# Mutating a minibinder against the lipoprotein Blc

The binder covered a surface of the bacterial outer membrane lipoprotein Blc made of β-strands and their adjoining loops, where aromatic side chains mingled with polar and charged ones.

Target sequence: MLRRLLPLLFLACVGCASTQDSTVATVPQVDLDRYTGKWYEIASYPMYFQRKCLGDTTAQYTAREDGRIDVLNRCRTAKGFDEADGIATVVPDSGNARLRVSFFWPFKGDYWIIGLDPLYRWAVVGSPDRKYLWILARSPEMSAMRLEEALAAARAQGYDLKELRYTEQNGKTSAPGAAKR

Starting binder, 74 residues: DPEELYEDFKELYEELGSLEEALEELKERYGDEYDFSDPPDDFDFDDDDDIDEFFENFKKFVSSYFLFFAFLRR

All structures and outcomes here were computed, and none was measured in a laboratory. Each mutant was made from the current lead, the best binder so far, and compared with it. Mutations were carried forward only where stated.

## Pro40Leu and Phe54Tyr

Binder loop residue Pro40 touched target Trp105, while Phe54, in the binder's third helix, lay against target Phe104, Trp105 and Pro106. The mutations were predicted to destabilize the complex. The mutant could not be placed reliably; an added hydroxyl may have suited this nonpolar patch poorly, or the loop may have needed proline's rigidity.

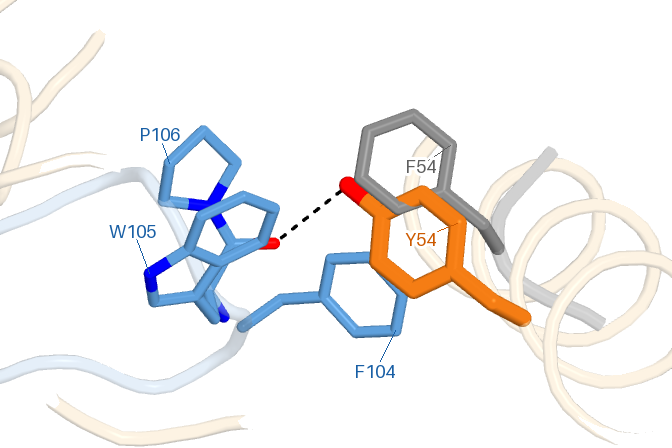
Phe54Tyr, with the old side chain gray, the new one orange, and target Phe104, Trp105 and Pro106 blue. Only one of the repeated predictions is pictured each time, with dashes for its possible hydrogen bonds; the text goes by what most predictions agree on, which may be fewer bonds.

## Phe54Leu and Tyr65Phe

Binder Phe54 changed again, alongside loop residue Tyr65, which touched target Lys52, Thr77 and Asp82. Strong destabilization was predicted. No dependable binding arrangement emerged, perhaps because leucine could not replace a broad aromatic face.

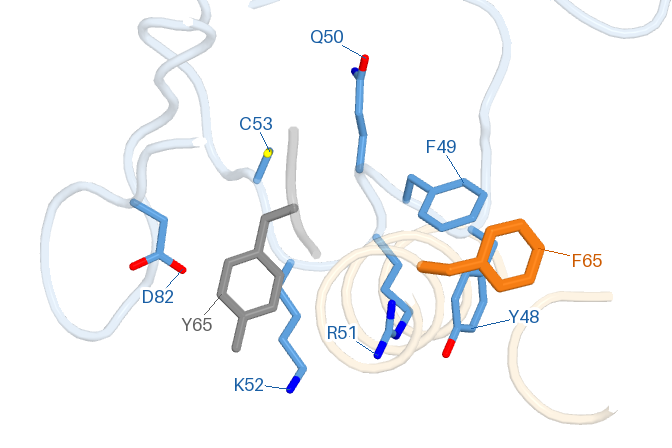
Tyr65Phe, overlaid on the earlier pose, near target Phe49, Lys52 and Asp82.

## Phe54Glu and Val62Trp

Both mutations fell in the binder's third helix, where Val62 only grazed target Tyr48 and Phe49. The pair was predicted to destabilize the complex greatly, and the binder's position became uncertain. Burying a charge beside target Trp105 could have been costly, as could the added bulk at binder position 62.

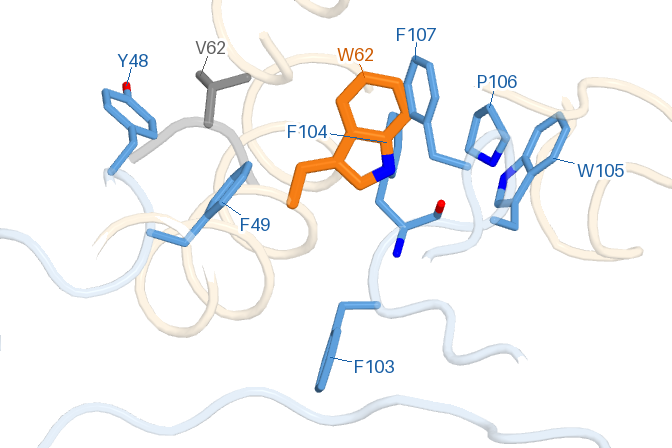
Val62Trp, overlaid on the earlier pose, near target Tyr48, Phe49 and Phe104.

## Pro2Thr and Phe54Leu

Phe54Leu returned with a mutation of binder Pro2, which met target Phe49 from the first helix. The predicted complex was far less stable and lacked a well-defined geometry. Every mutant lacking binder Phe54 had fared badly, implicating that ring, although it was never changed alone.

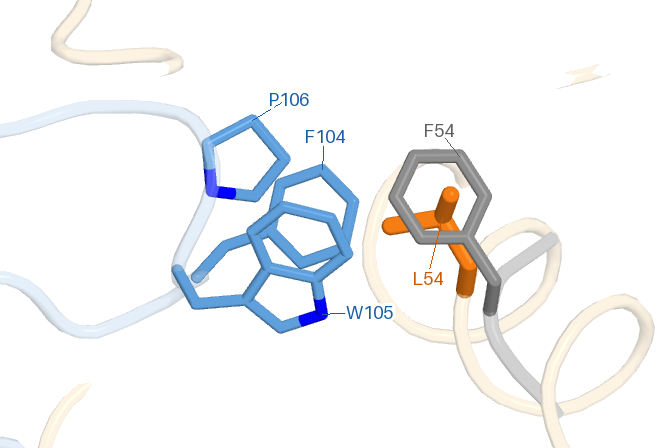
Phe54Leu, overlaid on the earlier pose, beside target Phe104, Trp105 and Pro106.

## Pro2Leu and Ser64Asn

Binder Pro2 was replaced together with loop residue Ser64, which brushed target Phe49 and Arg51. Predicted stability was essentially unchanged. Leucine kept the contact with target Phe49 and asparagine merely skimmed target Lys52, suggesting some tolerance at both positions.

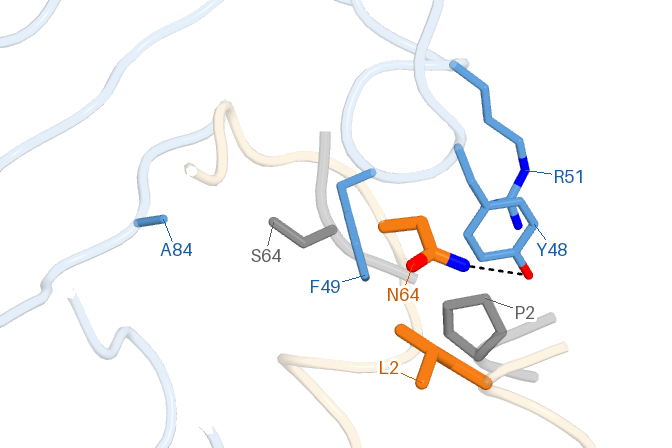
Ser64Asn and Pro2Leu with target Tyr48, Phe49 and Arg51.

## Asp35Gln and Phe66Leu

Asp35, in the binder's strand, formed a salt bridge with target Arg100 but sat near the like charge of target Asp110. Binder loop residue Phe66 touched a patch including target Asn73, Arg74 and Asp82. The mutations were predicted to stabilize the complex, and this mutant became the current lead.

Glutamine gave up the salt bridge and hydrogen-bonded to target Asp110, plausibly turning repulsion into attraction. Leucine added contact with target Cys75 and a backbone hydrogen bond to target Asn73, so either mutation could have contributed.

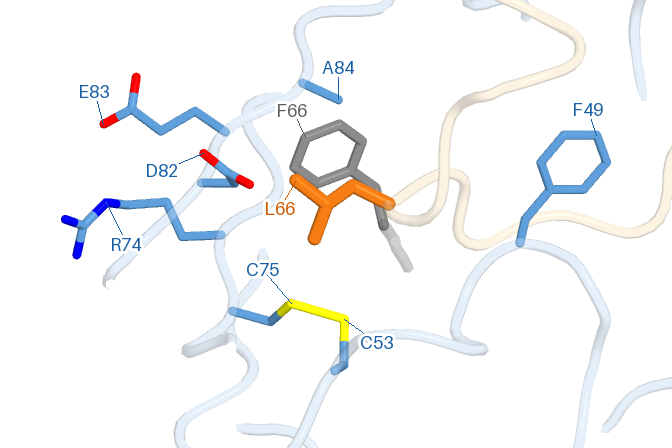
Phe66Leu among target Phe49, Arg74, Cys75 and Asp82.

## Leu23His and Ala70Val

Leu23, in the binder's second helix, rested against target Trp105 and Pro106. Binder loop residue Ala70 touched target Tyr132 and bonded to the backbone of target Asp110. The prediction was a less stable complex. Histidine retained only target Trp105, while valine met target Phe103 instead of alanine's partners. Reduced nonpolar contact or the lost backbone bond may have been responsible.

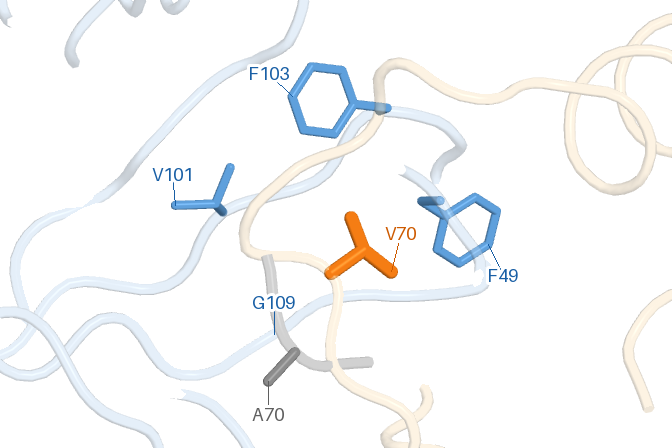
Ala70Val, with the old binder overlaid on the new pose, near target Val101, Phe103 and Gly109.

## Phe36Val and Arg74Pro

Binder strand residue Phe36 leaned on target Phe107, and the binder's terminal Arg74 lightly contacted target Asp129 and Lys131. Replacing them was predicted to destabilize the complex. Valine only grazed target Pro106, and proline found no lasting partner. Binder Leu26 now reached target Phe107, apparently without making up for the missing ring.

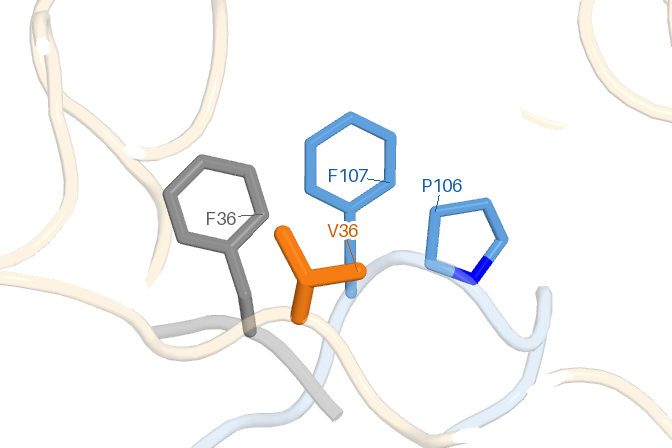
Phe36Val beside target Pro106 and Phe107.

## Tyr65Val and Leu67Pro

In the binder's C-terminal loop, Tyr65 touched target Lys52, Cys75 and Thr77 and hydrogen-bonded to target Asp82. Binder Leu67 contacted target Phe49 and Phe103. This pair was predicted to stabilize the complex greatly, and both mutations entered the current lead.

Valine lost the hydrogen bond, but proline met target Gln50, Thr57 and Asn73. Neighbouring binder Phe68 gained contacts with target strand residues Glu41 and Thr58, plus a backbone hydrogen bond to target Gln50. A smaller side chain and a stiffer backbone may together have seated that ring better.

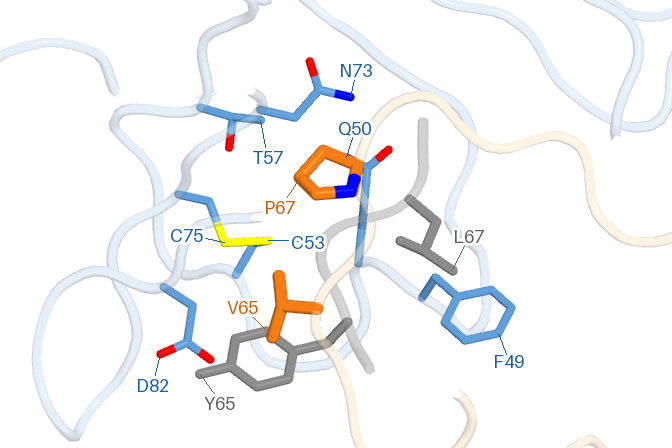
Tyr65Val and Leu67Pro with target Gln50, Thr57, Asn73 and Asp82.

## Gln35Leu and Phe68Trp

Binder Gln35 hydrogen-bonded to target Asp110, while binder Phe68 nestled among target strand residues including Ala59, Trp134 and Leu136. A large predicted destabilization followed. Leucine lost the side-chain bond. Tryptophan reached target Trp39 and Tyr61 and bonded to target Glu41, but lost the backbone bond to target Gln50. The new contacts apparently did not repay those losses.

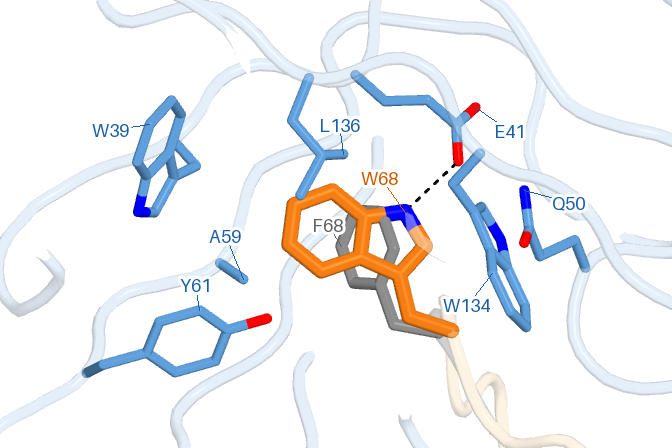
Phe68Trp among target Trp39, Glu41, Tyr61 and Trp134.

## Gln35Asp and Val65Pro

Binder position 35 reverted to aspartate, and proline replaced binder Val65, which touched target Lys52, Cys75 and Asp82. Together they were predicted to destabilize the complex severely. Negative charge again faced target Asp110, now without the salt bridge, and binder Phe68 lost its hold on target Glu41 and Gln50. Repulsion and a distorted loop were both plausible causes.

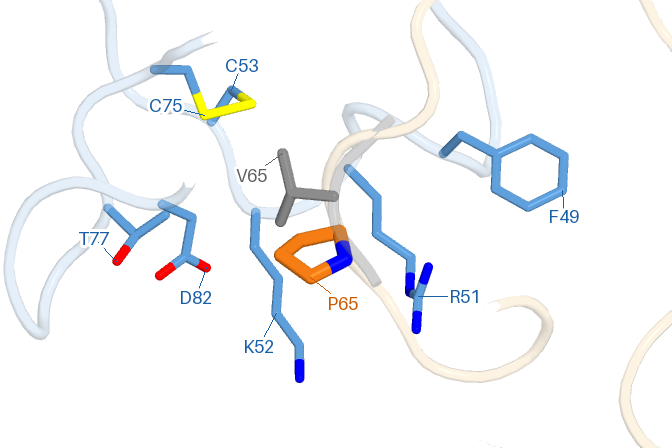
Val65Pro near target Lys52, Cys75 and Asp82.

## Phe61Met and Arg74Gln

Phe61, in the binder's third helix, sat among target Phe49, Phe104 and Phe107. Binder Arg74 by now made backbone hydrogen bonds to target Asp129 and Lys131. The modelled complex was strongly destabilized. Methionine kept the same neighbours, though perhaps fitting them less well than a flat ring, and glutamine lost the terminal bonds.

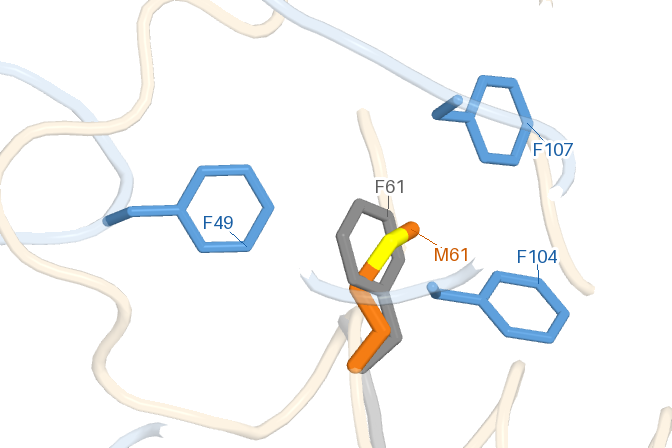
Phe61Met among target Phe49, Phe104 and Phe107.

## Asp1Ser and Arg73Lys

At opposite ends of the binder, Asp1 brushed target Tyr48 and Arg73 brushed target Asp129. Stabilization was predicted, making this mutant the current lead. Serine had no persistent partner and lysine remained marginal, so the contacts did not explain the gain.

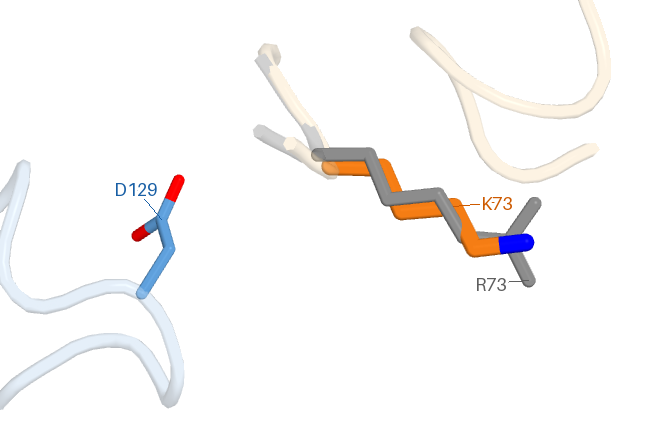
Arg73Lys near target Asp129.

## Asn57Ser and Val62Thr

In the binder's third helix, Asn57 touched target Phe104, and Val62 made a backbone hydrogen bond to target Tyr48. The mutations left predicted stability about the same. Both interactions survived, suggesting that neither required the original side chain.

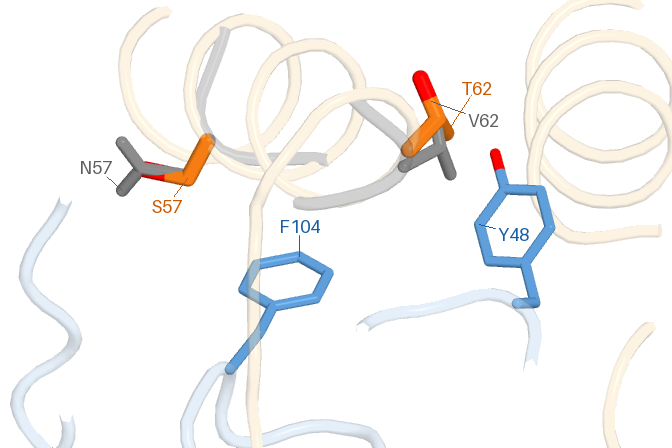
Val62Thr and Asn57Ser with target Tyr48 and Phe104.

## Phe9Leu and Val62Thr

Val62Thr recurred with a mutation of binder Phe9, a first-helix residue without consistent target contact. The predicted effect was neutral. Leucine likewise stayed off the interface, and threonine kept the bond to target Tyr48, as expected of a backbone interaction.

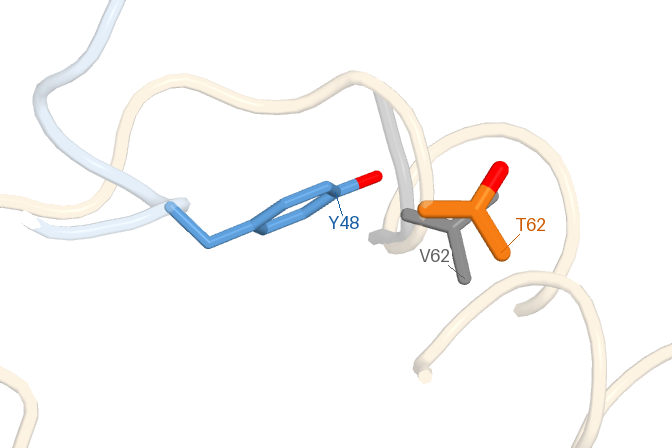
Val62Thr beside target Tyr48.

## Gln35Tyr and Phe69Tyr

Binder Gln35 bonded to target Asp110, and binder loop residue Phe69 lay against target Phe49, Phe103 and Lys108. The tyrosines were predicted to destabilize the complex sharply. Binder Tyr35 still touched target Asp110 but lost the hydrogen bond, while binder Tyr69 gained one to the backbone of target Phe107. That gain may not have offset the lost bond or the cost of taking a hydroxyl out of water.

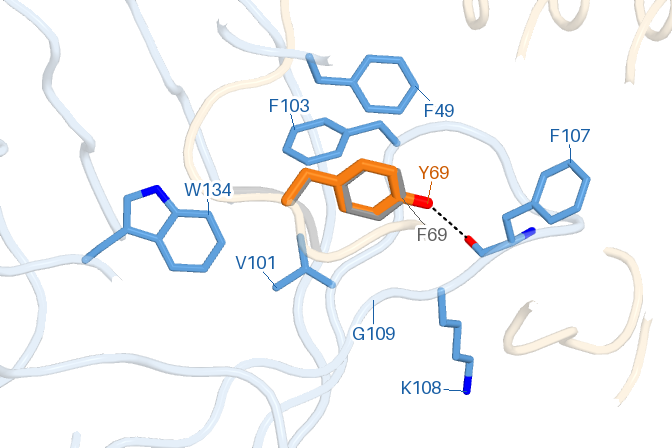
Phe69Tyr among target Phe49, Phe103, Phe107 and Lys108.

## Phe45Asn and Phe61His

Binder loop residue Phe45 touched target Trp105, and binder Phe61 met target Phe49, Phe104 and Phe107. The complex was predicted to be far less stable, and the binder could no longer be positioned with confidence. Polar replacements probably matched these aromatic surfaces poorly.

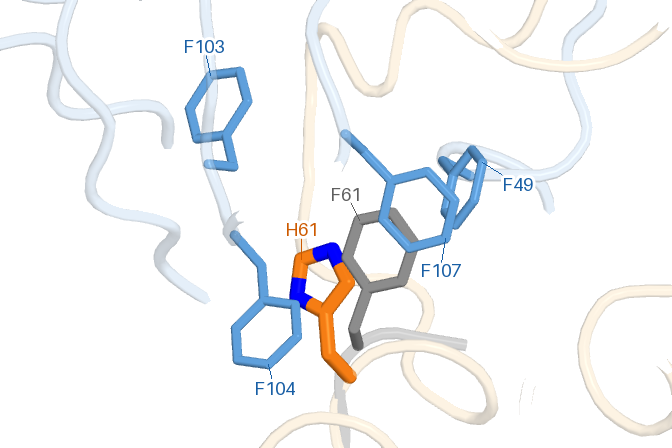
Phe61His with target Phe49, Phe103, Phe104 and Phe107.

## What Blc wants from a binder

The best design carried Asp1Ser, Asp35Gln, Tyr65Val, Phe66Leu, Leu67Pro and Arg73Lys. Its interface was modelled with confidence, and its complex was predicted to be far more stable than the starting one.

Final binder: SPEELYEDFKELYEELGSLEEALEELKERYGDEYQFSDPPDDFDFDDDDDIDEFFENFKKFVSSVLPFFAFLKR

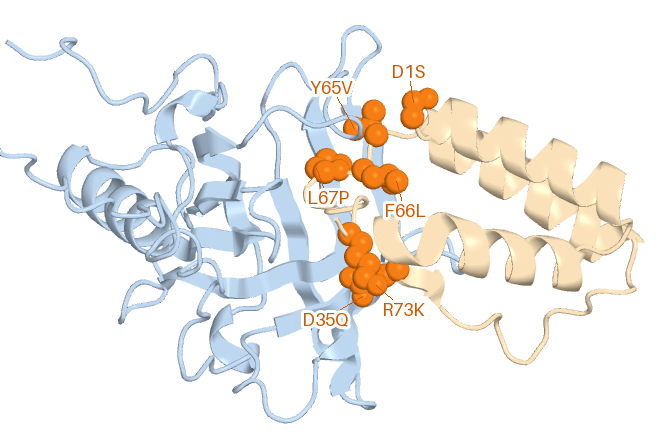
The final complex, with the target pale blue, the binder pale orange and side chains differing from the start as orange spheres.

Because mutations came in pairs, preferences at single positions remained inferences. The predictions favored a nonpolar cradle around target Phe104 through Phe107, built from binder Phe36, Phe45, Phe54 and Phe61, with Leu23, Pro40 and the unmutated Phe58 alongside. Mutants with smaller or more polar residues in this cradle fared worse.

At binder position 35, they favored glutamine, a neutral hydrogen-bond donor for target Asp110, over aspartate, leucine or tyrosine. In the binder's C-terminal loop, they favored Val65, Leu66 and Pro67, with Phe68 against the target's strands and Phe69 beside target Phe49 and Phe103. Binder positions 9, 57, 62 and 64 tolerated the modest changes tried.

Overall, the predictions favored preserving the aromatic contacts and backbone hydrogen bonds, while avoiding negative charge beside target Asp110, proline at binder position 65, and larger rings at binder positions 68 and 69.